The target was a PKD domain-containing protein from Flavobacteriaceae.

Target sequence: MKTAAKILLLFIVFFVTNSCTEEQIDSITNCWGQSSKVEIQYALDPLNAKKITYSVKYEGSGSLSYIIWTFGDGKTAGESLKVTHTYEAAGTYEVQADVTIVKDGENCTVTEKKTVKIN

Starting minibinder: NEHVYKEEGEEFVDTLMEILKELGIPADKKNVRSRLIIFVRRLGKMSEDDALGVVTFLSKNFSKVNLSPKVRELLDTLLEILAEIIVKVHKANQ

Structure prediction before any mutation:
């Protein structure tokens, strides 16, 4: 909610004032265009119900640079497009991928989240 | 190349001015029109797919904000108009 309200506010402010520079808007809109192209995917291990493999599907025009994974159990992993994680307990977890994309020499970090149920 | 989307651009500006009125935000219509030209120029410099990705991103985020039914309908209309502008601009660039 807080993030979505900030995006609406930023959109409105761009049209109401001249305070945003063209450079700032260029970077923001480029990043917005890439964020819709990122999706967290996962596959549960058929032999271990607490083991899961996460990946990112990216259909954008930039290049993936690195990903930082936050698994929702207090553990993290970095710089792998595909990571395997084993949870210690059953539960519902929110996994987060902070995906850094490079396009036209500029970095754009997209935060994606997905809720998974581990049995 | 503002003339490519002249009708849709005015629809965008009118719709946004109505949103701003509903939200109690004063704005200069001529300034909003000028800002639209800048915004569309940026969207025209990316691929059509990337530019439509901006609309998808805005739609997803706006749907999460608690807004009156009228403002929500106007925002949905605004984004539909923006998508039409993007398609026309990229067709003209071919």
């Amino acid at each position: 909610m807080k993030t979505a309200a900030k995006i609406l506010l930023l959109f409105i402010v761009f049209f109401v004032t001249n305070s945003c520079t063209e450079e700032q808007i260029d970077s923001i809109t480029n990043c917005w265009g890439q964020s819709s192209k990122v999706e967290i995917q996962y596959a549960l291990d058929p032999l271990n119900a607490k083991k899961i493999t996460y990946s990112v599907k990216y259909e954008g025009s930039g290049s993936l640079s690195y990903i930082i994974w936050t698994f929702g159990d207090g553990k993290t992993a970095g710089e792998s497009l595909k990571v395997t994680h084993t949870y210690e307990a059953a539960g519902t977890y929110e996994v987060q991928a902070d995906v850094t994309i490079v396009k036209d020499g500029e970095n754009c970090t997209v935060t994606e989240k997905k809720t998974v149920k581990i049995n | 190349n503002e003339h490519v989307y002249k009708e849709e651009g005015e629809e965008f500006v009118d719709t946004l001015m109505e949103i701003l009125k509903e939200l109690g935000i004063p704005a200069d219509k001529k300034n909003v029109r000028s800002r639209l030209i800048i915004f569309v120029r940026r969207l025209g410099k990316m691929s059509e797919d990337d530019a439509l990705g901006v609309v998808t991103f805005l739609s997803k985020n706006f749907s999460k904000v608690n807004l009156s039914p009228k403002v929500r309908e106007l925002l949905d209309t605004l984004l539909e108009i923006l998508a039409e502008i993007i398609v026309k601009v990229h067709k003209a660039n071919q």

All structures and binding effects here were predicted by computation, and nothing was measured experimentally.

Round 1 changed the binder's N to D at position 31 and R to Y at position 35, and the result matched the starting design in silico. Both positions sat in helix 2. D31 lost the hydrogen bonds N31 had made to target N18 and the V16 backbone. Y35 gave up arginine's hydrogen bonds too, but still lay against target F14 and F15 and bonded to the N18 backbone, which may have compensated. The starting design remained the current lead.

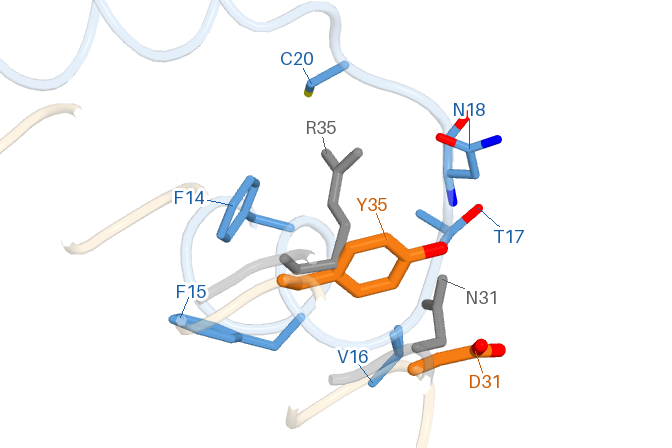
R to Y at 35 and N to D at 31 near target F14 through N18, with old side chains gray, new ones orange and target residues blue. Dashes in these pictures mark polar contacts in a single prediction; the text counts only contacts that most of the models share.

Round 2 tried L to F at positions 23 and 36, and it made no real difference in silico. In helix 1, F23 only grazed target L8 and I12. In helix 2, F36 barely reached target F15, which the leucine had rested against. The larger rings offered little new packing, and neither was kept.

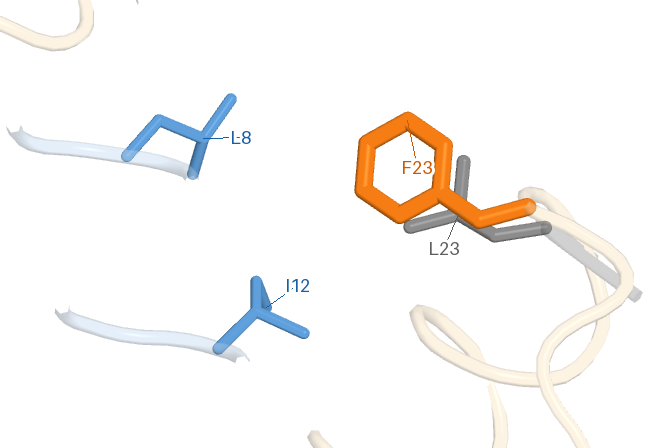
L to F at position 23, with target L8 and I12.

Round 3 paired I to Y at position 25 with F to Y at position 57, and ran level with the current lead in silico. The loop residue at 25 traded target V16 for I12. In helix 3, Y57 touched target I7, W32 and S35 just as phenylalanine had, so its hydroxyl seemed tolerated but unused. The lead stayed.

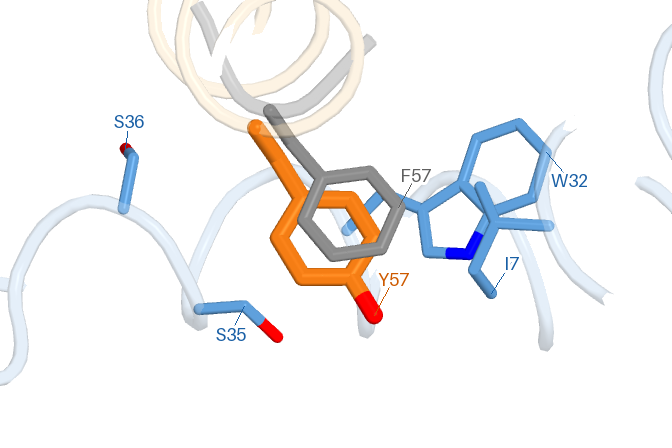
F to Y at position 57, with target I7, W32, S35 and S36.

Round 4 changed N to Q at position 31 and R to N at position 42, and this variant outperformed the current lead in silico. The longer Q31 still hydrogen bonded to target N18, while its backbone partner shifted from target V16 to T17. Further along helix 2, N42 stayed against target D26 without arginine's salt bridge. Binder K45 picked up a salt bridge to target E22, and binder M46 reached target N30. A smaller residue at 42 may have let these neighbors settle in, though the two changes could not be separated. Both were carried forward.

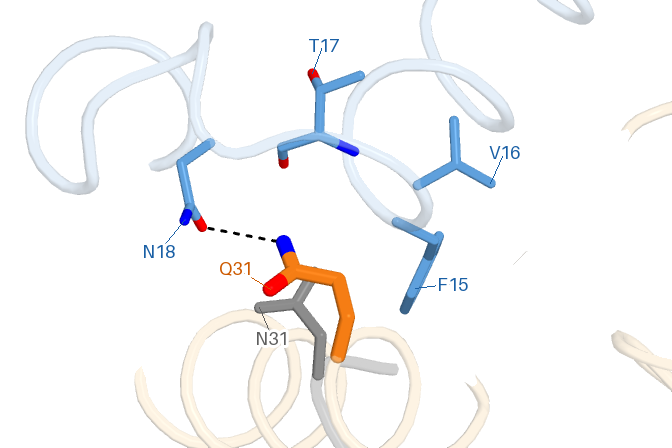
N to Q at position 31, with target F15, V16, T17 and N18.

In round 5, Q to K at position 31 and N to Q at position 42 tied with the new lead in silico. K31 rested on target T17 but lost glutamine's hydrogen bonds. Q42 gained bonds to target T29, N30 and the D26 backbone. The gain and loss may have cancelled, and the lead was retained.

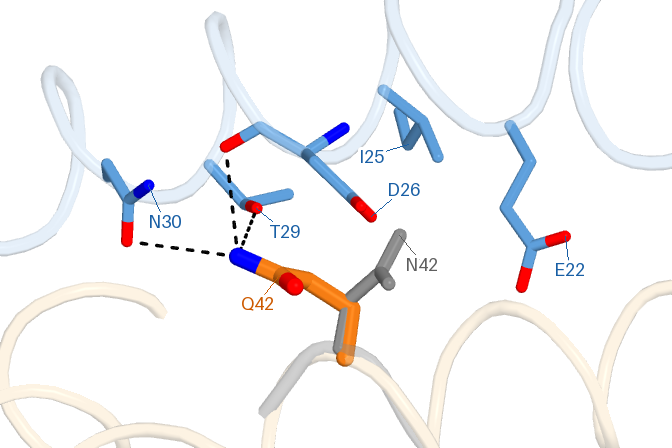
N to Q at position 42, with target E22, I25, D26, T29 and N30.

Round 6 combined R to Y at position 35 with D to L at position 50, and it underperformed badly in silico. The complex could not be modelled reliably, so no new contacts could be read. In the lead, D50 in helix 3 had hydrogen bonded to target Q34 and S61 and formed a salt bridge with K37, none of which a leucine side chain could do. Since Y35 had been tolerated in round 1, position 50 was the likelier culprit. Both changes were dropped.

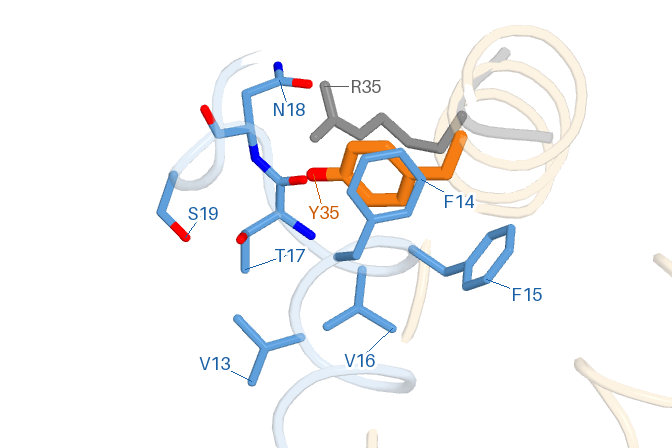
R to Y at position 35, with the variant overlaid on the earlier design's pose beside target V13 through S19.

Round 7 brought K to E at position 60 and L to E at position 78, and the pair heavily underperformed in silico. Again, the binder's placement was too uncertain to interpret. K60 in helix 3 had formed a salt bridge with target E112, and L78 in helix 4 had leaned on target F11. Either putting like charges together or placing a carboxylate against a hydrophobic ring could have done the damage. The lead stood.

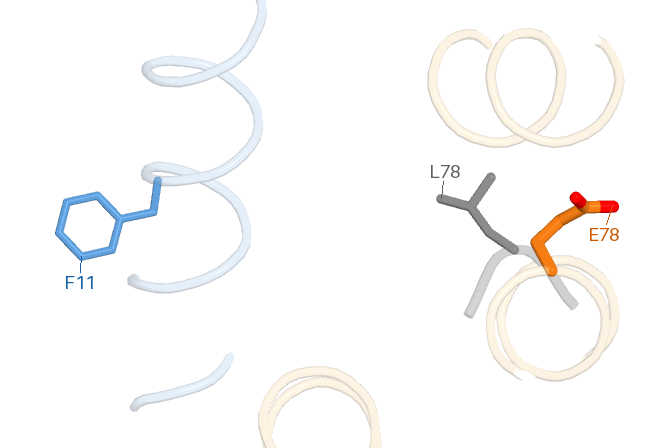
L to E at position 78, with target F11.

Round 8 changed N to H at position 42 and L to E at position 58, underperforming the current lead by a wide margin in silico. H42 touched target E22 and I25 and hydrogen bonded to D26. In helix 3, E58 still lay against target F11 and W32, as leucine had. Burying a charge between those aromatic rings was a plausible cost, although histidine could have contributed. Neither change survived.

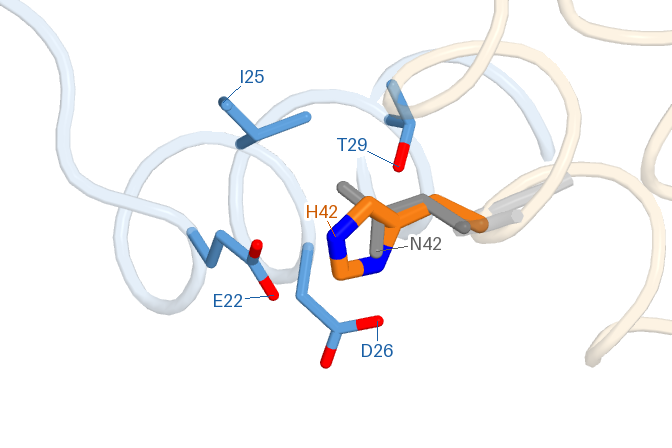
N to H at position 42, with target E22, I25, D26 and T29.

With P to K at position 26 and N to E at position 61, round 9 outperformed the current lead in silico. The loop proline had made no steady target contact, and K26 only brushed target V16. In helix 3, E61 kept target I7 but lost A4. These local contacts did not explain the gain. Farther away, binder R41 came against target E22, and binder N42 added hydrogen bonds to target T29 and the D26 backbone, suggesting a shift in how the binder sat. This variant became the lead.

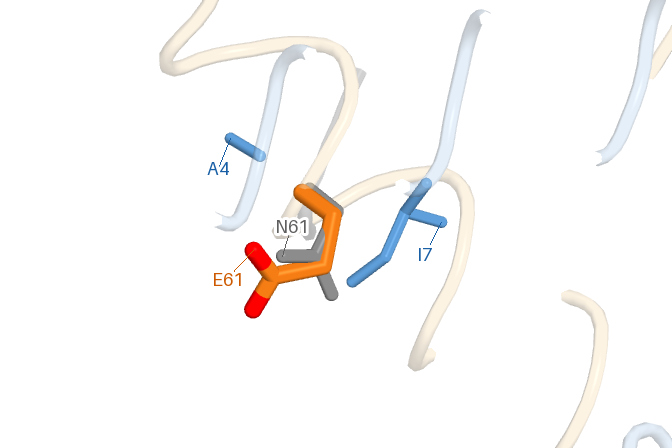
N to E at position 61, with target A4 and I7.

Round 10 swapped L to V at positions 58 and 75, and it underperformed in silico. V58 kept target W32 but no longer reached F11, while V75 in helix 4 lost its hold on target L8. Valine, a carbon shorter than leucine, probably left this hydrophobic surface less well covered. Both leucines stayed.

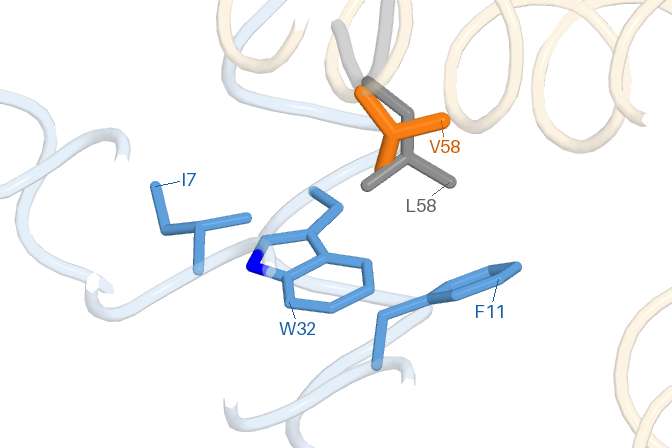
L to V at position 58, with target I7, F11 and W32.

Round 11 tested M to N at position 46 and G to T at position 53, and underperformed severely in silico. The loop methionine had lain across target T29 and N30, whereas N46 hydrogen bonded to target N30 and K103. G53 in helix 3 had just skimmed target W32, G33, S36 and K37, and T53 now pressed on G33 and K37. Lost methionine packing or crowding where the helices approached closely may have outweighed the new bonds. The variant was discarded.

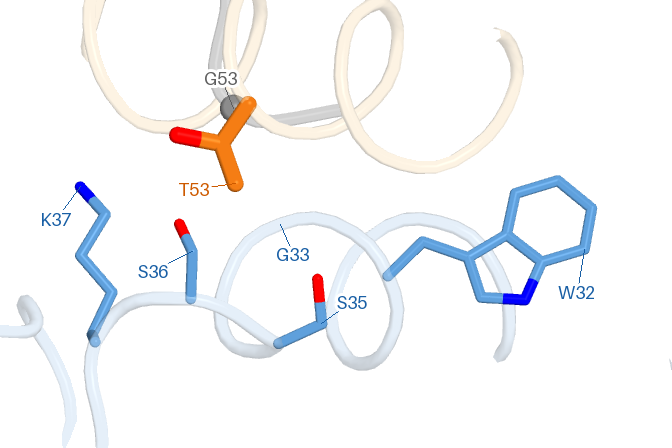
G to T at position 53, with target W32, G33, S35, S36 and K37.

In round 12, N to R at position 42 and V to S at position 54 greatly underperformed the current lead in silico. R42 formed salt bridges with target E22 and D26 but gave up asparagine's hydrogen bonds to T29, N30 and the D26 backbone. In helix 3, S54 bonded to the backbone of target T29 and G33, yet offered W32 less hydrophobic surface than valine had. Either trade could have been costly, and the lead was unchanged.

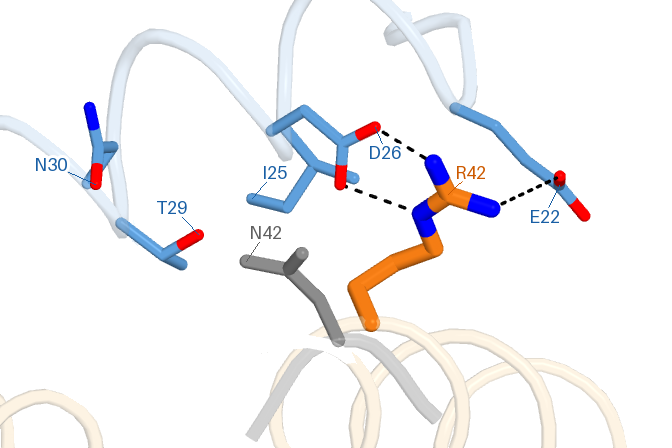
N to R at position 42, with target E22, I25, D26, T29 and N30.

Round 13 made L to A at position 36 and L to I at position 58, which underperformed in silico. A36 still touched target F15, and I58 still touched target F11 and W32. Elsewhere, binder N42 lost its bonds to target T29 and the D26 backbone. A smaller side chain at 36 or earlier branching at 58 may have subtly altered the fit. Neither was adopted.

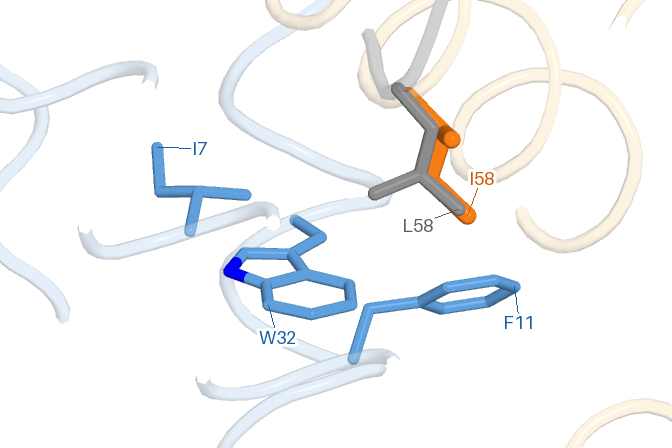
L to I at position 58, with target I7, F11 and W32.

Round 14 changed R to H at position 35 and N to S at position 42, and came out even with the current lead in silico. Like arginine, H35 lay against target F14 and F15 and hydrogen bonded to N18 and the nearby backbone. S42 bonded to target D26 and T29, though not N30. Each seemed to preserve much of the old residue's role, and the lead held.

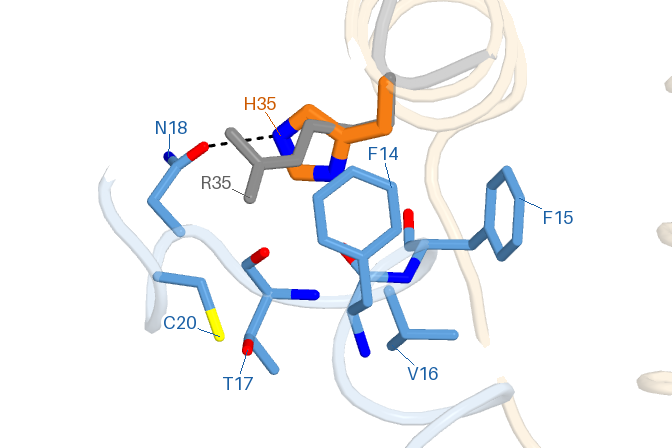
R to H at position 35, with target F14 through N18 and C20.

Round 15 put F to Y at position 57 alongside V to L at position 65, with essentially unchanged performance in silico. Y57 again kept phenylalanine's contacts. The loop residue L65 added target A5 to A4 and L8, but binder L67 lost L8, so packing seemed merely redistributed. Neither change was taken up.

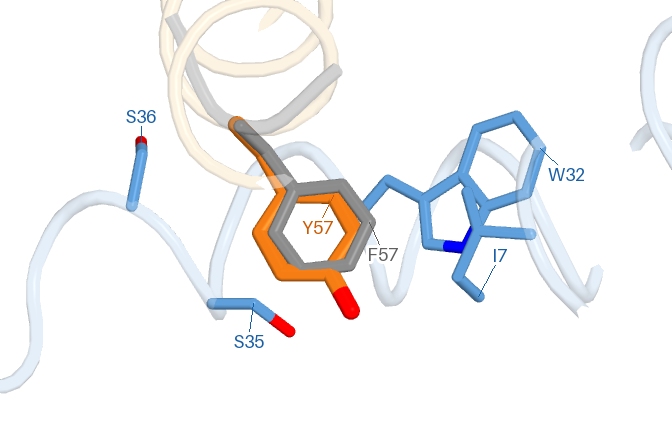
F to Y at position 57, with target I7, W32, S35 and S36.

Round 16 changed N to K at position 42 and K to E at position 91, and it sharply underperformed in silico. K42 made salt bridges to target E22 and D26 at the expense of asparagine's hydrogen bonds, while binder R41 lost target E22 and binder M46 lost target N30. Position 91 in helix 4 had no steady target contact before or after. That pointed toward K42, echoing round 12, although an indirect effect of the charge reversal remained possible. The lead was kept.

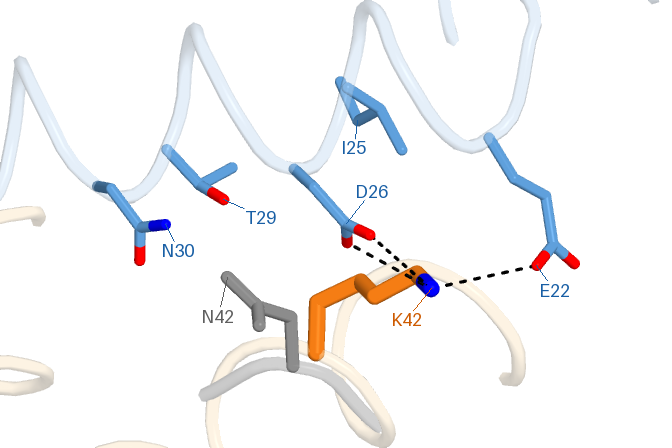
N to K at position 42, with target E22, I25, D26, T29 and N30.

The best design overall came from round 9 and far outperformed the start in silico, with a confidently predicted interface. It carried P to K at 26, N to Q at 31, R to N at 42 and N to E at 61.

Final minibinder: NEHVYKEEGEEFVDTLMEILKELGIKADKKQVRSRLIIFVRNLGKMSEDDALGVVTFLSKEFSKVNLSPKVRELLDTLLEILAEIIVKVHKANQ

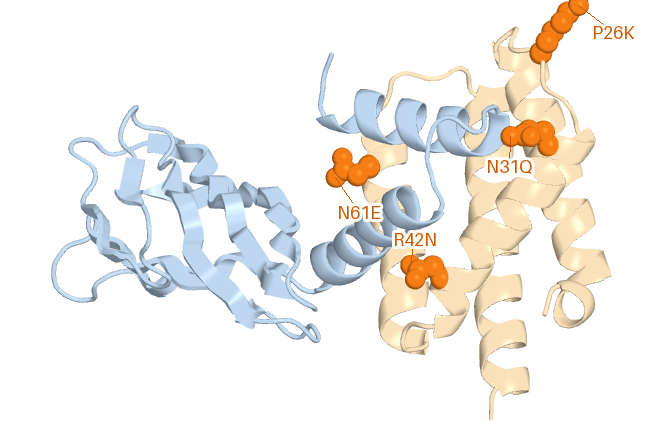
The whole final complex, with the target pale blue, the binder pale orange and side chains that differ from the start as orange spheres.

Overall, the predictions favored broad hydrophobic coverage of target I7, L8, F11, F14, F15 and W32. The binder supplied it with aromatic rings at 39, 57 and 62, leucines at 36, 58, 75 and 78, and valine at 54. Variants that shortened or added charge to the residues tested there fared worse, while extra bulk brought no gain.

Around that patch, the predictions favored keeping Q31 and R35 by target T17 and N18, with histidine tolerated at 35, along with D50 facing target K37, K60 facing target E112, M46 over target T29 and N30, and glycine at 53. Position 42 did best with a neutral hydrogen bonder such as N, Q or S beside target D26 and T29, and R or K there looked worth avoiding despite their salt bridges. Because every round changed a pair of residues, these single-position preferences remained inferences.